The target was an ABM domain-containing protein from Gammaproteobacteria: MIIVKGSFPIKEDEQPDALALVQALASASRGERGCLAYEVYLQADAPRVIMVWQQWSNLDALEIHFGSEHVGAFLDAIPDMIDGDVTSARFDVSSMDGDPIVEEVGEIVPMVLADNIILH

The starting binder was a nanobody: DVQLVESGGGLVQPGGSLRLSCAASGDTFNIDIMGWYRQAPGKQRELVATISISGNTLYADSVKGRFTISRDNAKNTVYLQMNSLRPEDTAVYYCNARDTRGWPLPRRYWGQGTLVTVSS

Predicted structure:
Amino acid sequence: MIIVKGSFPIKEDEQPDALALVQALASASRGERGCLAYEVYLQADAPRVIMVWQQWSNLDALEIHFGSEHVGAFLDAIPDMIDGDVTSARFDVSSMDGDPIVEEVGEIVPMVLADNIILH
Amino acid sequence: DVQLVESGGGLVQPGGSLRLSCAASGDTFNIDIMGWYRQAPGKQRELVATISISGNTLYADSVKGRFTISRDNAKNTVYLQMNSLRPEDTAVYYCNARDTRGWPLPRRYWGQGTLVTVSS
């Protein structure tokens, strides 16, 4: 399973249009094979920062997603709305519930983020 | 910047074949998706096919089984083999490249286009 987190700092006067664009991207993406989740968040202390949280069944599904028209349209529109550095992170996760066995045997990458969900 | 140069367009009879190529040059380090779009006169530009650096493909339904996209990563070149061509395939074909991992700003690049005419 692949988790992708993206954070998009948006120009103050573009925030409503950027949010609509990201929500349209999310809606189209949820219909794709291998999309397990596609969630849109605003940063609580800086709501002009839009965060996207994605879960994909495997790398192939994620790469097909990157080739889609709805991602292409997003890539055309978003550069003019950005105010700051876009950040992204990708995590290869062995299990959602801490199961170390993954159906894609041989491509297991240790995932620290799953351990961070557990209380100290 | 990224520059895209298409070639291989021309006039062909219905049922014929053409092979398009597109070479990317410049700052190609972050290009992970390449593809083809087309635009018929008076119509919107539409996706034809995309291919990831790992070889994952996506096709428009109208070209599935007739068109094949491939790429040579060493040459930063994408190809479109078009078989069983029909008059409705007549369009300007645009090469496309996507930076979906680009730091700090993801974007999409376009070529100048190459004309394909399918006529008796």

The site combined a helical stretch of the target, carrying acidic Asp60, Glu63, Glu69 and Asp76 and hydrophobic Phe66 and Leu75, with neighbouring strands. All structures and changes in binding were computed, not measured. Numbering runs sequentially along each chain, and residues are the binder's unless assigned to the target. Each variant was compared with the template, the best design up to then.

## Variant 1: positions 100 and 107

Assuming isoleucine in place of Thr100 and lysine in place of Arg107, both in CDR3, the predicted complex was far less stable. Thr100 had rested against target Phe66, while Arg107 only grazed target Leu75 and Pro79. The variant could not be placed reliably, leaving the cause open.

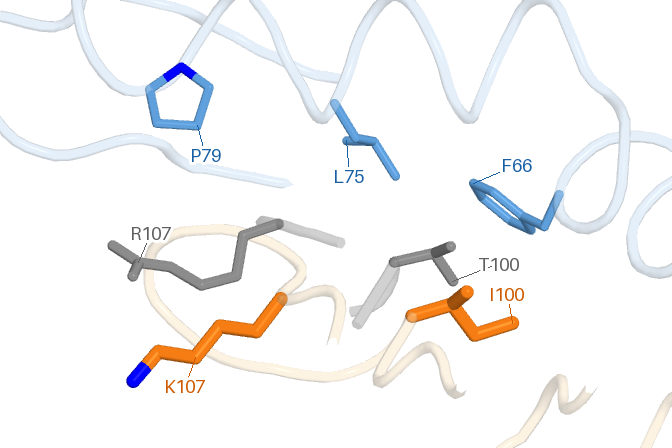
Isoleucine for Thr100 and lysine for Arg107 near target Phe66, Leu75 and Pro79, with old side chains gray, new ones orange and target residues blue. Here and below, any dashes link polar atoms that lie close in one sampled model; a bond that most other predictions lack is treated as absent in the text.

## Variant 2: positions 98 and 107

When CDR3 took asparagine in place of Arg98 and tryptophan in place of Arg107, the target was predicted to be held more weakly. Arg98 had hydrogen-bonded to the target backbone at Phe66, Gly67 and Ser68. Asparagine may have been too short for this, though no dependable pose emerged.

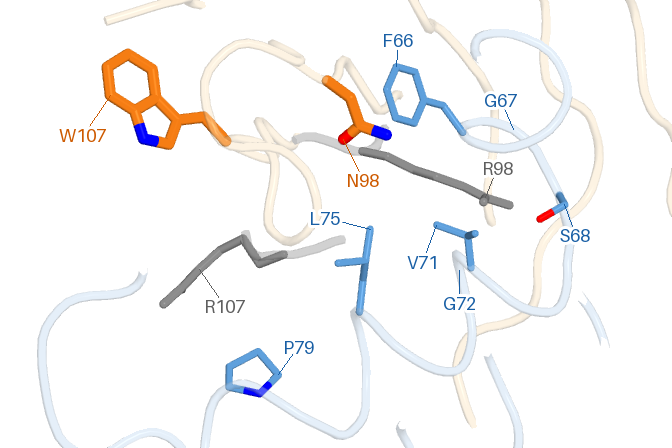
Asparagine for Arg98 and tryptophan for Arg107 near target Phe66, Gly67, Leu75 and Pro79.

## Variant 3: positions 54 and 102

With arginine in place of Ser54 (CDR2) and asparagine in place of Gly102 (CDR3), the modelled binder proved superior. Serine had hydrogen-bonded to target Glu63; arginine formed salt bridges with both Asp60 and Glu63 and lay against target Leu59. Position 102 made no lasting contact either way, so charge pairing was the likelier, though unisolated, cause. Both changes entered the template.

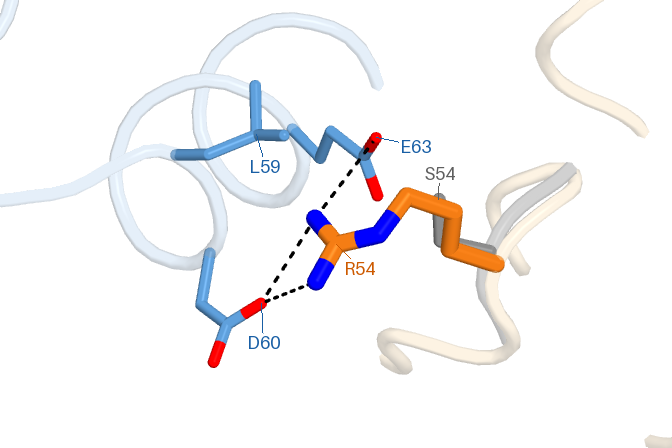
Arginine for Ser54 beside target Leu59, Asp60 and Glu63.

## Variant 4: positions 104 and 108

With arginine in place of Pro104 and glutamate in place of Arg108, both in CDR3, predicted affinity fell sharply. Pro104 had only brushed target Val86, but Arg108 had formed salt bridges with target Glu69 and Asp76. Placement was uncertain; repulsion between glutamate and those acids was plausible.

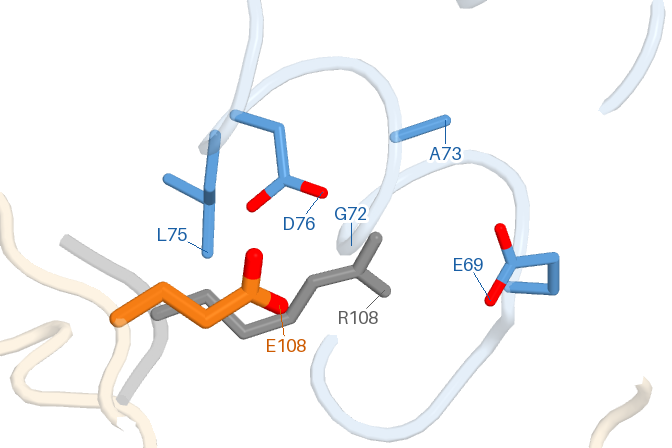
Glutamate for Arg108, overlaid on the template's pose, near target Glu69 and Asp76.

## Variant 5: positions 33 and 108

Judged against the template, the variant with valine in place of Ile33 (CDR1) and tyrosine in place of Arg108 had a much looser predicted hold. The shorter valine scarcely reached target Phe66 and Gly67. Tyrosine kept a hydrogen bond to the target's Gly72 backbone but lost both salt bridges. The binder shifted, and framework Tyr37 left target Glu69.

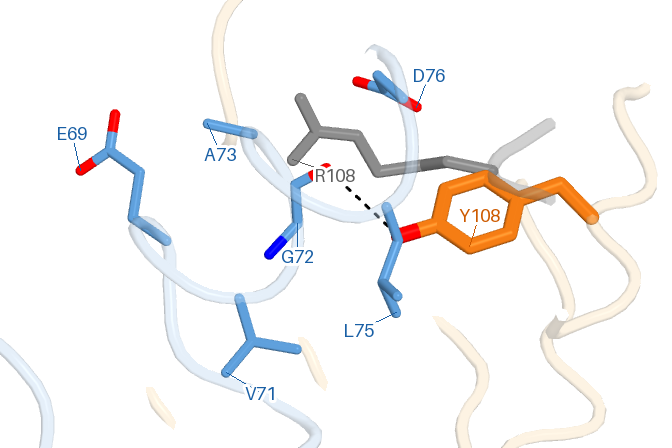
Tyrosine for Arg108 near target Glu69, Gly72, Leu75 and Asp76.

## Variant 6: positions 98 and 108

Given alanine in place of Arg98 and isoleucine in place of Arg108, the computed complex was much less stable. Neither new side chain could supply the arginines' hydrogen bonds or salt bridges, a possible reason why no trustworthy pose was found.

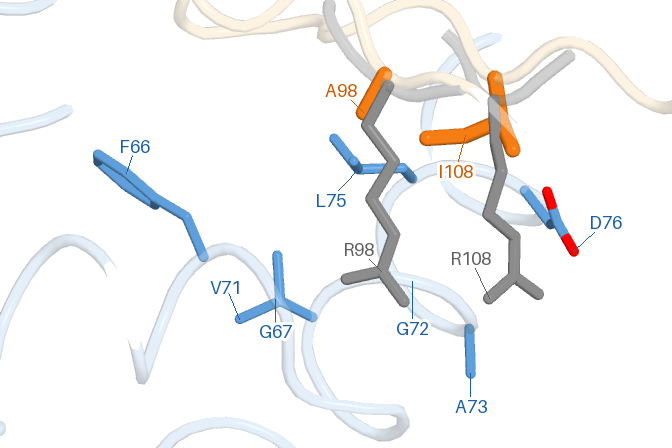
Alanine for Arg98 and isoleucine for Arg108, overlaid on the template's pose, near target Phe66, Leu75 and Asp76.

## Variant 7: positions 56 and 100

When tyrosine was adopted in place of Asn56 (CDR2) and leucine in place of Thr100, the target was predicted to be held far more weakly. Asn56 had hydrogen-bonded to target Asp60 and Glu63, where a bulky ring might fit poorly. The new arrangement remained uncertain.

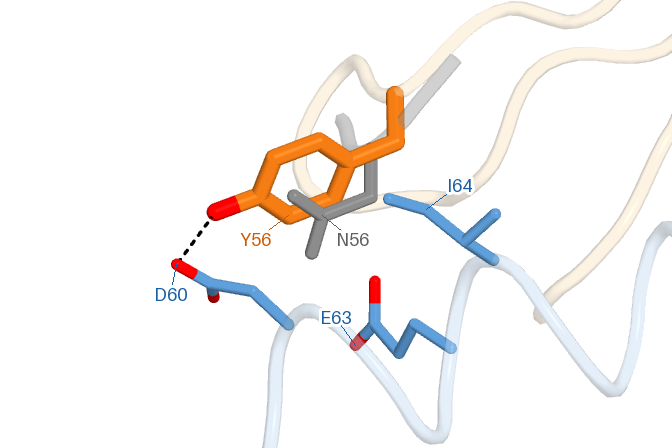
Tyrosine for Asn56 near target Asp60, Glu63 and Ile64.

## Variant 8: positions 56 and 100

With phenylalanine in place of Asn56 and leucine in place of Thr100, the modelled binder was far inferior, with no reliable placement. Phenylalanine offered the target's acids no hydrogen bond. Since this variant and the previous one shared Leu100, the rings alone could not be blamed.

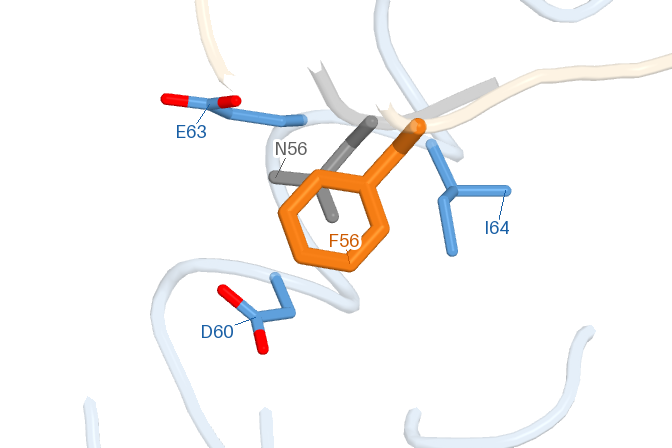
Phenylalanine for Asn56 near target Asp60, Glu63 and Ile64.

## Variant 9: positions 54, 56 and 108

With tryptophan in place of Arg54, tyrosine in place of Asn56 and lysine in place of Arg108, predicted affinity dropped steeply. Lysine conserved its position's charge, but CDR2 exchanged two partners of target Asp60 and Glu63 for large aromatics. Without a dependable pose, that explanation stayed tentative.

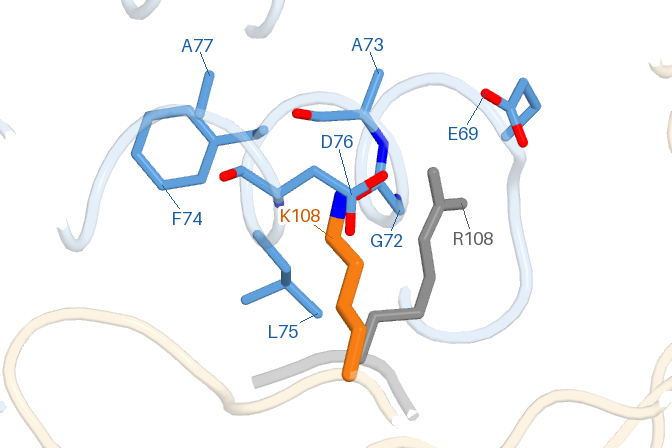
Lysine for Arg108, overlaid on the template's pose, near target Glu69, Gly72 and Asp76.

## Variant 10: positions 58 and 103

Against the template, valine in place of Leu58 (CDR2) with isoleucine in place of Trp103 (CDR3) gave a firmer predicted hold. Valine kept contact with target Ile64 and touched Gly67 instead of Ser68. Tryptophan had leaned on target Ser88, whereas Ile103 made a backbone hydrogen bond to it. Leu105 gained target Phe8 and Val86, although Tyr37 lost target Glu69. Smaller side chains perhaps let CDR3 settle against the strands. Both changes were carried forward.

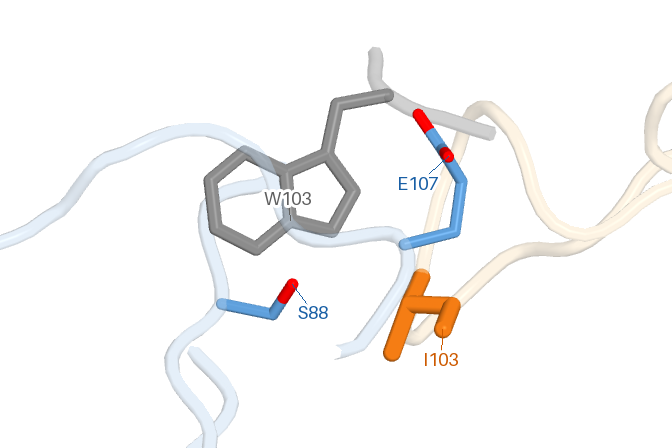
Isoleucine for Trp103 beside target Ser88, with the old binder overlaid on the new pose.

## Variant 11: positions 52, 54 and 57

Assuming threonine in place of Ser52, leucine in place of Arg54 and valine in place of Thr57, all in CDR2, the predicted complex was far less stable. Ser52 had hydrogen-bonded to target Glu63, and Thr57 had hardly met target Ile64. Leucine could not replace arginine's salt bridges. No pose was convincing, but a greasier loop would presumably suit this acidic patch poorly.

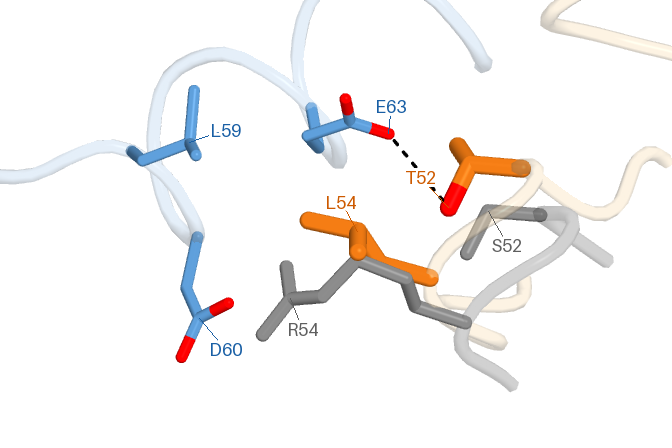
Threonine for Ser52 and leucine for Arg54 near target Leu59, Asp60 and Glu63.

## Variant 12: positions 54 and 108

When serine stood in place of both Arg54 and Arg108, the target was predicted to be held about equally tightly. Salt bridges gave way to hydrogen bonds, from Ser54 to target Glu63 and from Ser108 to target Asp76. Polar contact apparently sufficed, unless the changes offset each other. The template stayed.

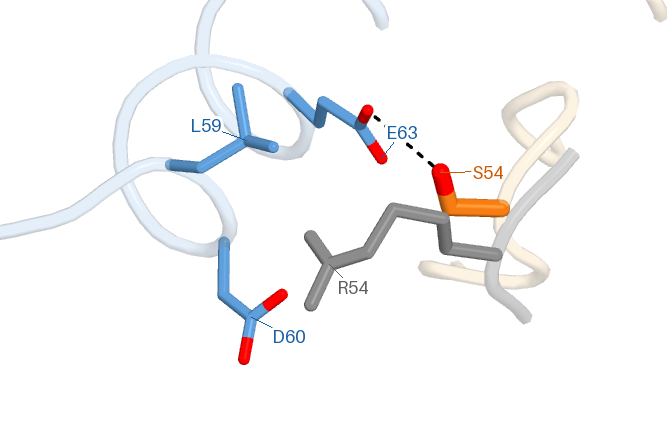
Serine for Arg54 near target Leu59, Asp60 and Glu63.

## Variant 13: positions 33 and 52

With valine in place of Ile33 and phenylalanine in place of Ser52, the modelled binder proved much inferior. Valine still touched target Phe66. Phenylalanine lay across target Glu63, Ile64 and Gly67 without serine's hydrogen bond. The binder shifted and Thr50 lost its bond to the target's Gly67 backbone, suggesting crowding.

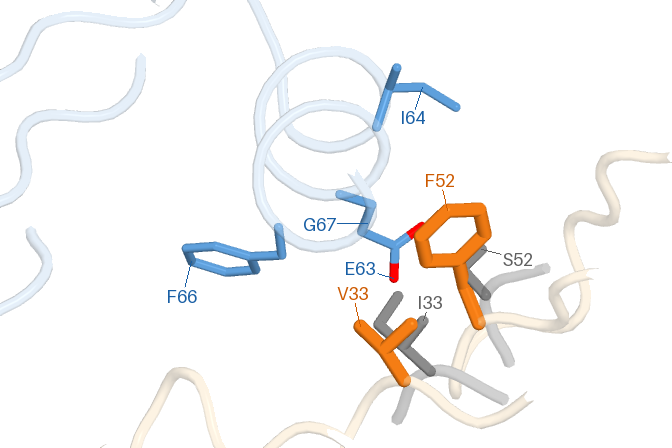
Valine for Ile33 and phenylalanine for Ser52 near target Glu63, Ile64, Phe66 and Gly67.

## Variant 14: positions 56 and 105

With serine in place of Asn56 and proline in place of Leu105 (CDR3), computed affinity fell heavily. Leu105 had nestled among target Phe8, Ile78, Ile82 and Val86. Proline might have underfilled that hydrophobic patch, and serine might not have spanned target Asp60 and Glu63. The pose was too uncertain to tell.

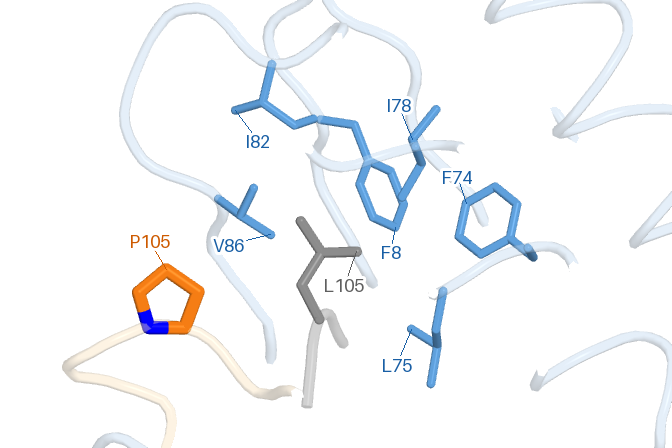
Proline for Leu105, overlaid on the template's pose, near target Phe8, Ile78, Ile82 and Val86.

## Variant 15: positions 30 and 98

Judged against the template, aspartate in place of Asn30 (CDR1) with tyrosine in place of Arg98 left the predicted hold about as firm. Position 30 had no persistent contact either way. Arg98 by now only lay against target Phe66, which tyrosine skimmed, so perhaps little was at stake. Neither change was kept.

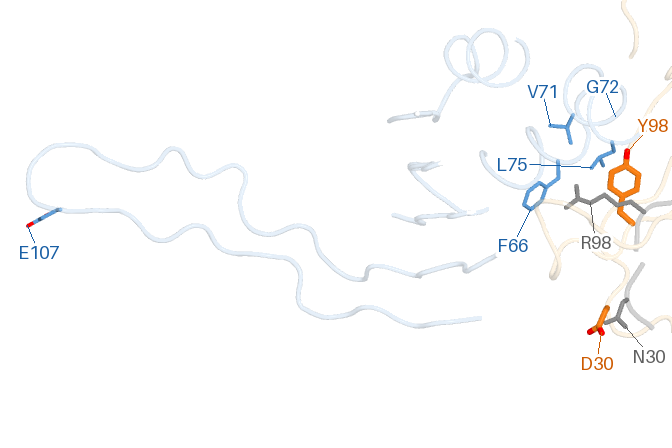
Aspartate for Asn30 and tyrosine for Arg98, with target Phe66, Gly72 and Leu75.

## Variant 16: positions 56, 103 and 104

Given arginine in place of Asn56, glutamine in place of Ile103 and lysine in place of Pro104, the computed complex was far less stable. Arginine traded hydrogen bonds to target Asp60 and Glu63 for a salt bridge with Asp60. Glutamine bonded to the target backbone at Val86 and Ser88, but lysine lost proline's packing against target Phe8, Val86 and Ser88. The binder shifted, and Leu105 also left Phe8 and Val86. New polar contacts seemingly could not repay the lost packing.

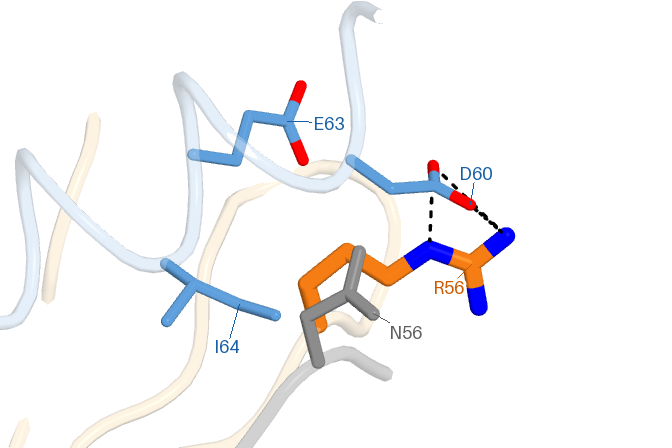
Arginine for Asn56 near target Asp60, Glu63 and Ile64.

## Variant 17: positions 29, 104 and 108

When serine was adopted in place of Phe29 (CDR1), valine in place of Pro104 and glutamine in place of Arg108, the target was predicted to be held more tightly. Neither residue at 29 made lasting contact. Valine kept target Phe8 and Ser88 and reached Gly6 instead of Val86, plausibly suiting the strand surface. Glutamine stayed against target Leu75 and replaced the Asp76 salt bridge with a hydrogen bond. All three changes were kept, with none separately credited.

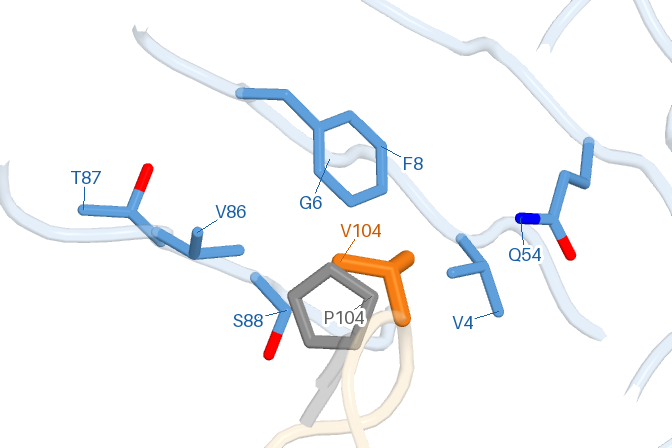
Valine for Pro104 near target Gly6, Phe8, Val86 and Ser88.

## What the target wanted

Variant 17 was the best overall, with a confidently modelled interface and predicted binding far above the start: DVQLVESGGGLVQPGGSLRLSCAASGDTSNIDIMGWYRQAPGKQRELVATISIRGNTVYADSVKGRFTISRDNAKNTVYLQMNSLRPEDTAVYYCNARDTRNIVLPRQYWGQGTLVTVSS

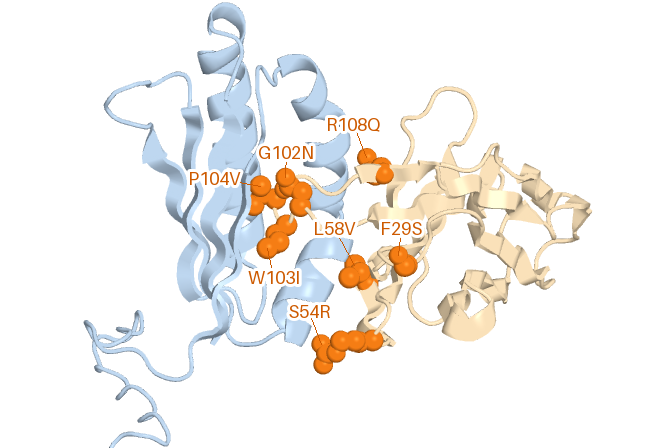
The final complex, with the target pale blue, the binder pale orange and side chains differing from the start as orange spheres.

Because changes always came together, single-position preferences remained inferences. Against target Asp60 and Glu63, the predictions favored a polar CDR2: small Ser52, hydrogen-bonding Asn56, and arginine or serine at 54. Beside them, Thr50 bonded to the target's Gly67 backbone and Val58 covered target Ile64.

Against the target's strands, they favored moderate-sized aliphatic residues: Ile103 across target Val4, Phe66 and Ser88 to Arg90, Val104 on Gly6 and Phe8, and Leu105 on Val86. Ile33 and Thr100 contacted target Phe66, and every variant replacing either fared poorly. Position 108 suited a hydrogen-bond donor to target Asp76, with positive charge optional. Arg98 bonded to the target's Phe66 backbone, though tyrosine was tolerated in one template.

The predictions disfavored variants with aromatics at 52, 54 or 56, leucine at 54, positive charge at 104, proline at 105, or glutamate, isoleucine or tyrosine at 108.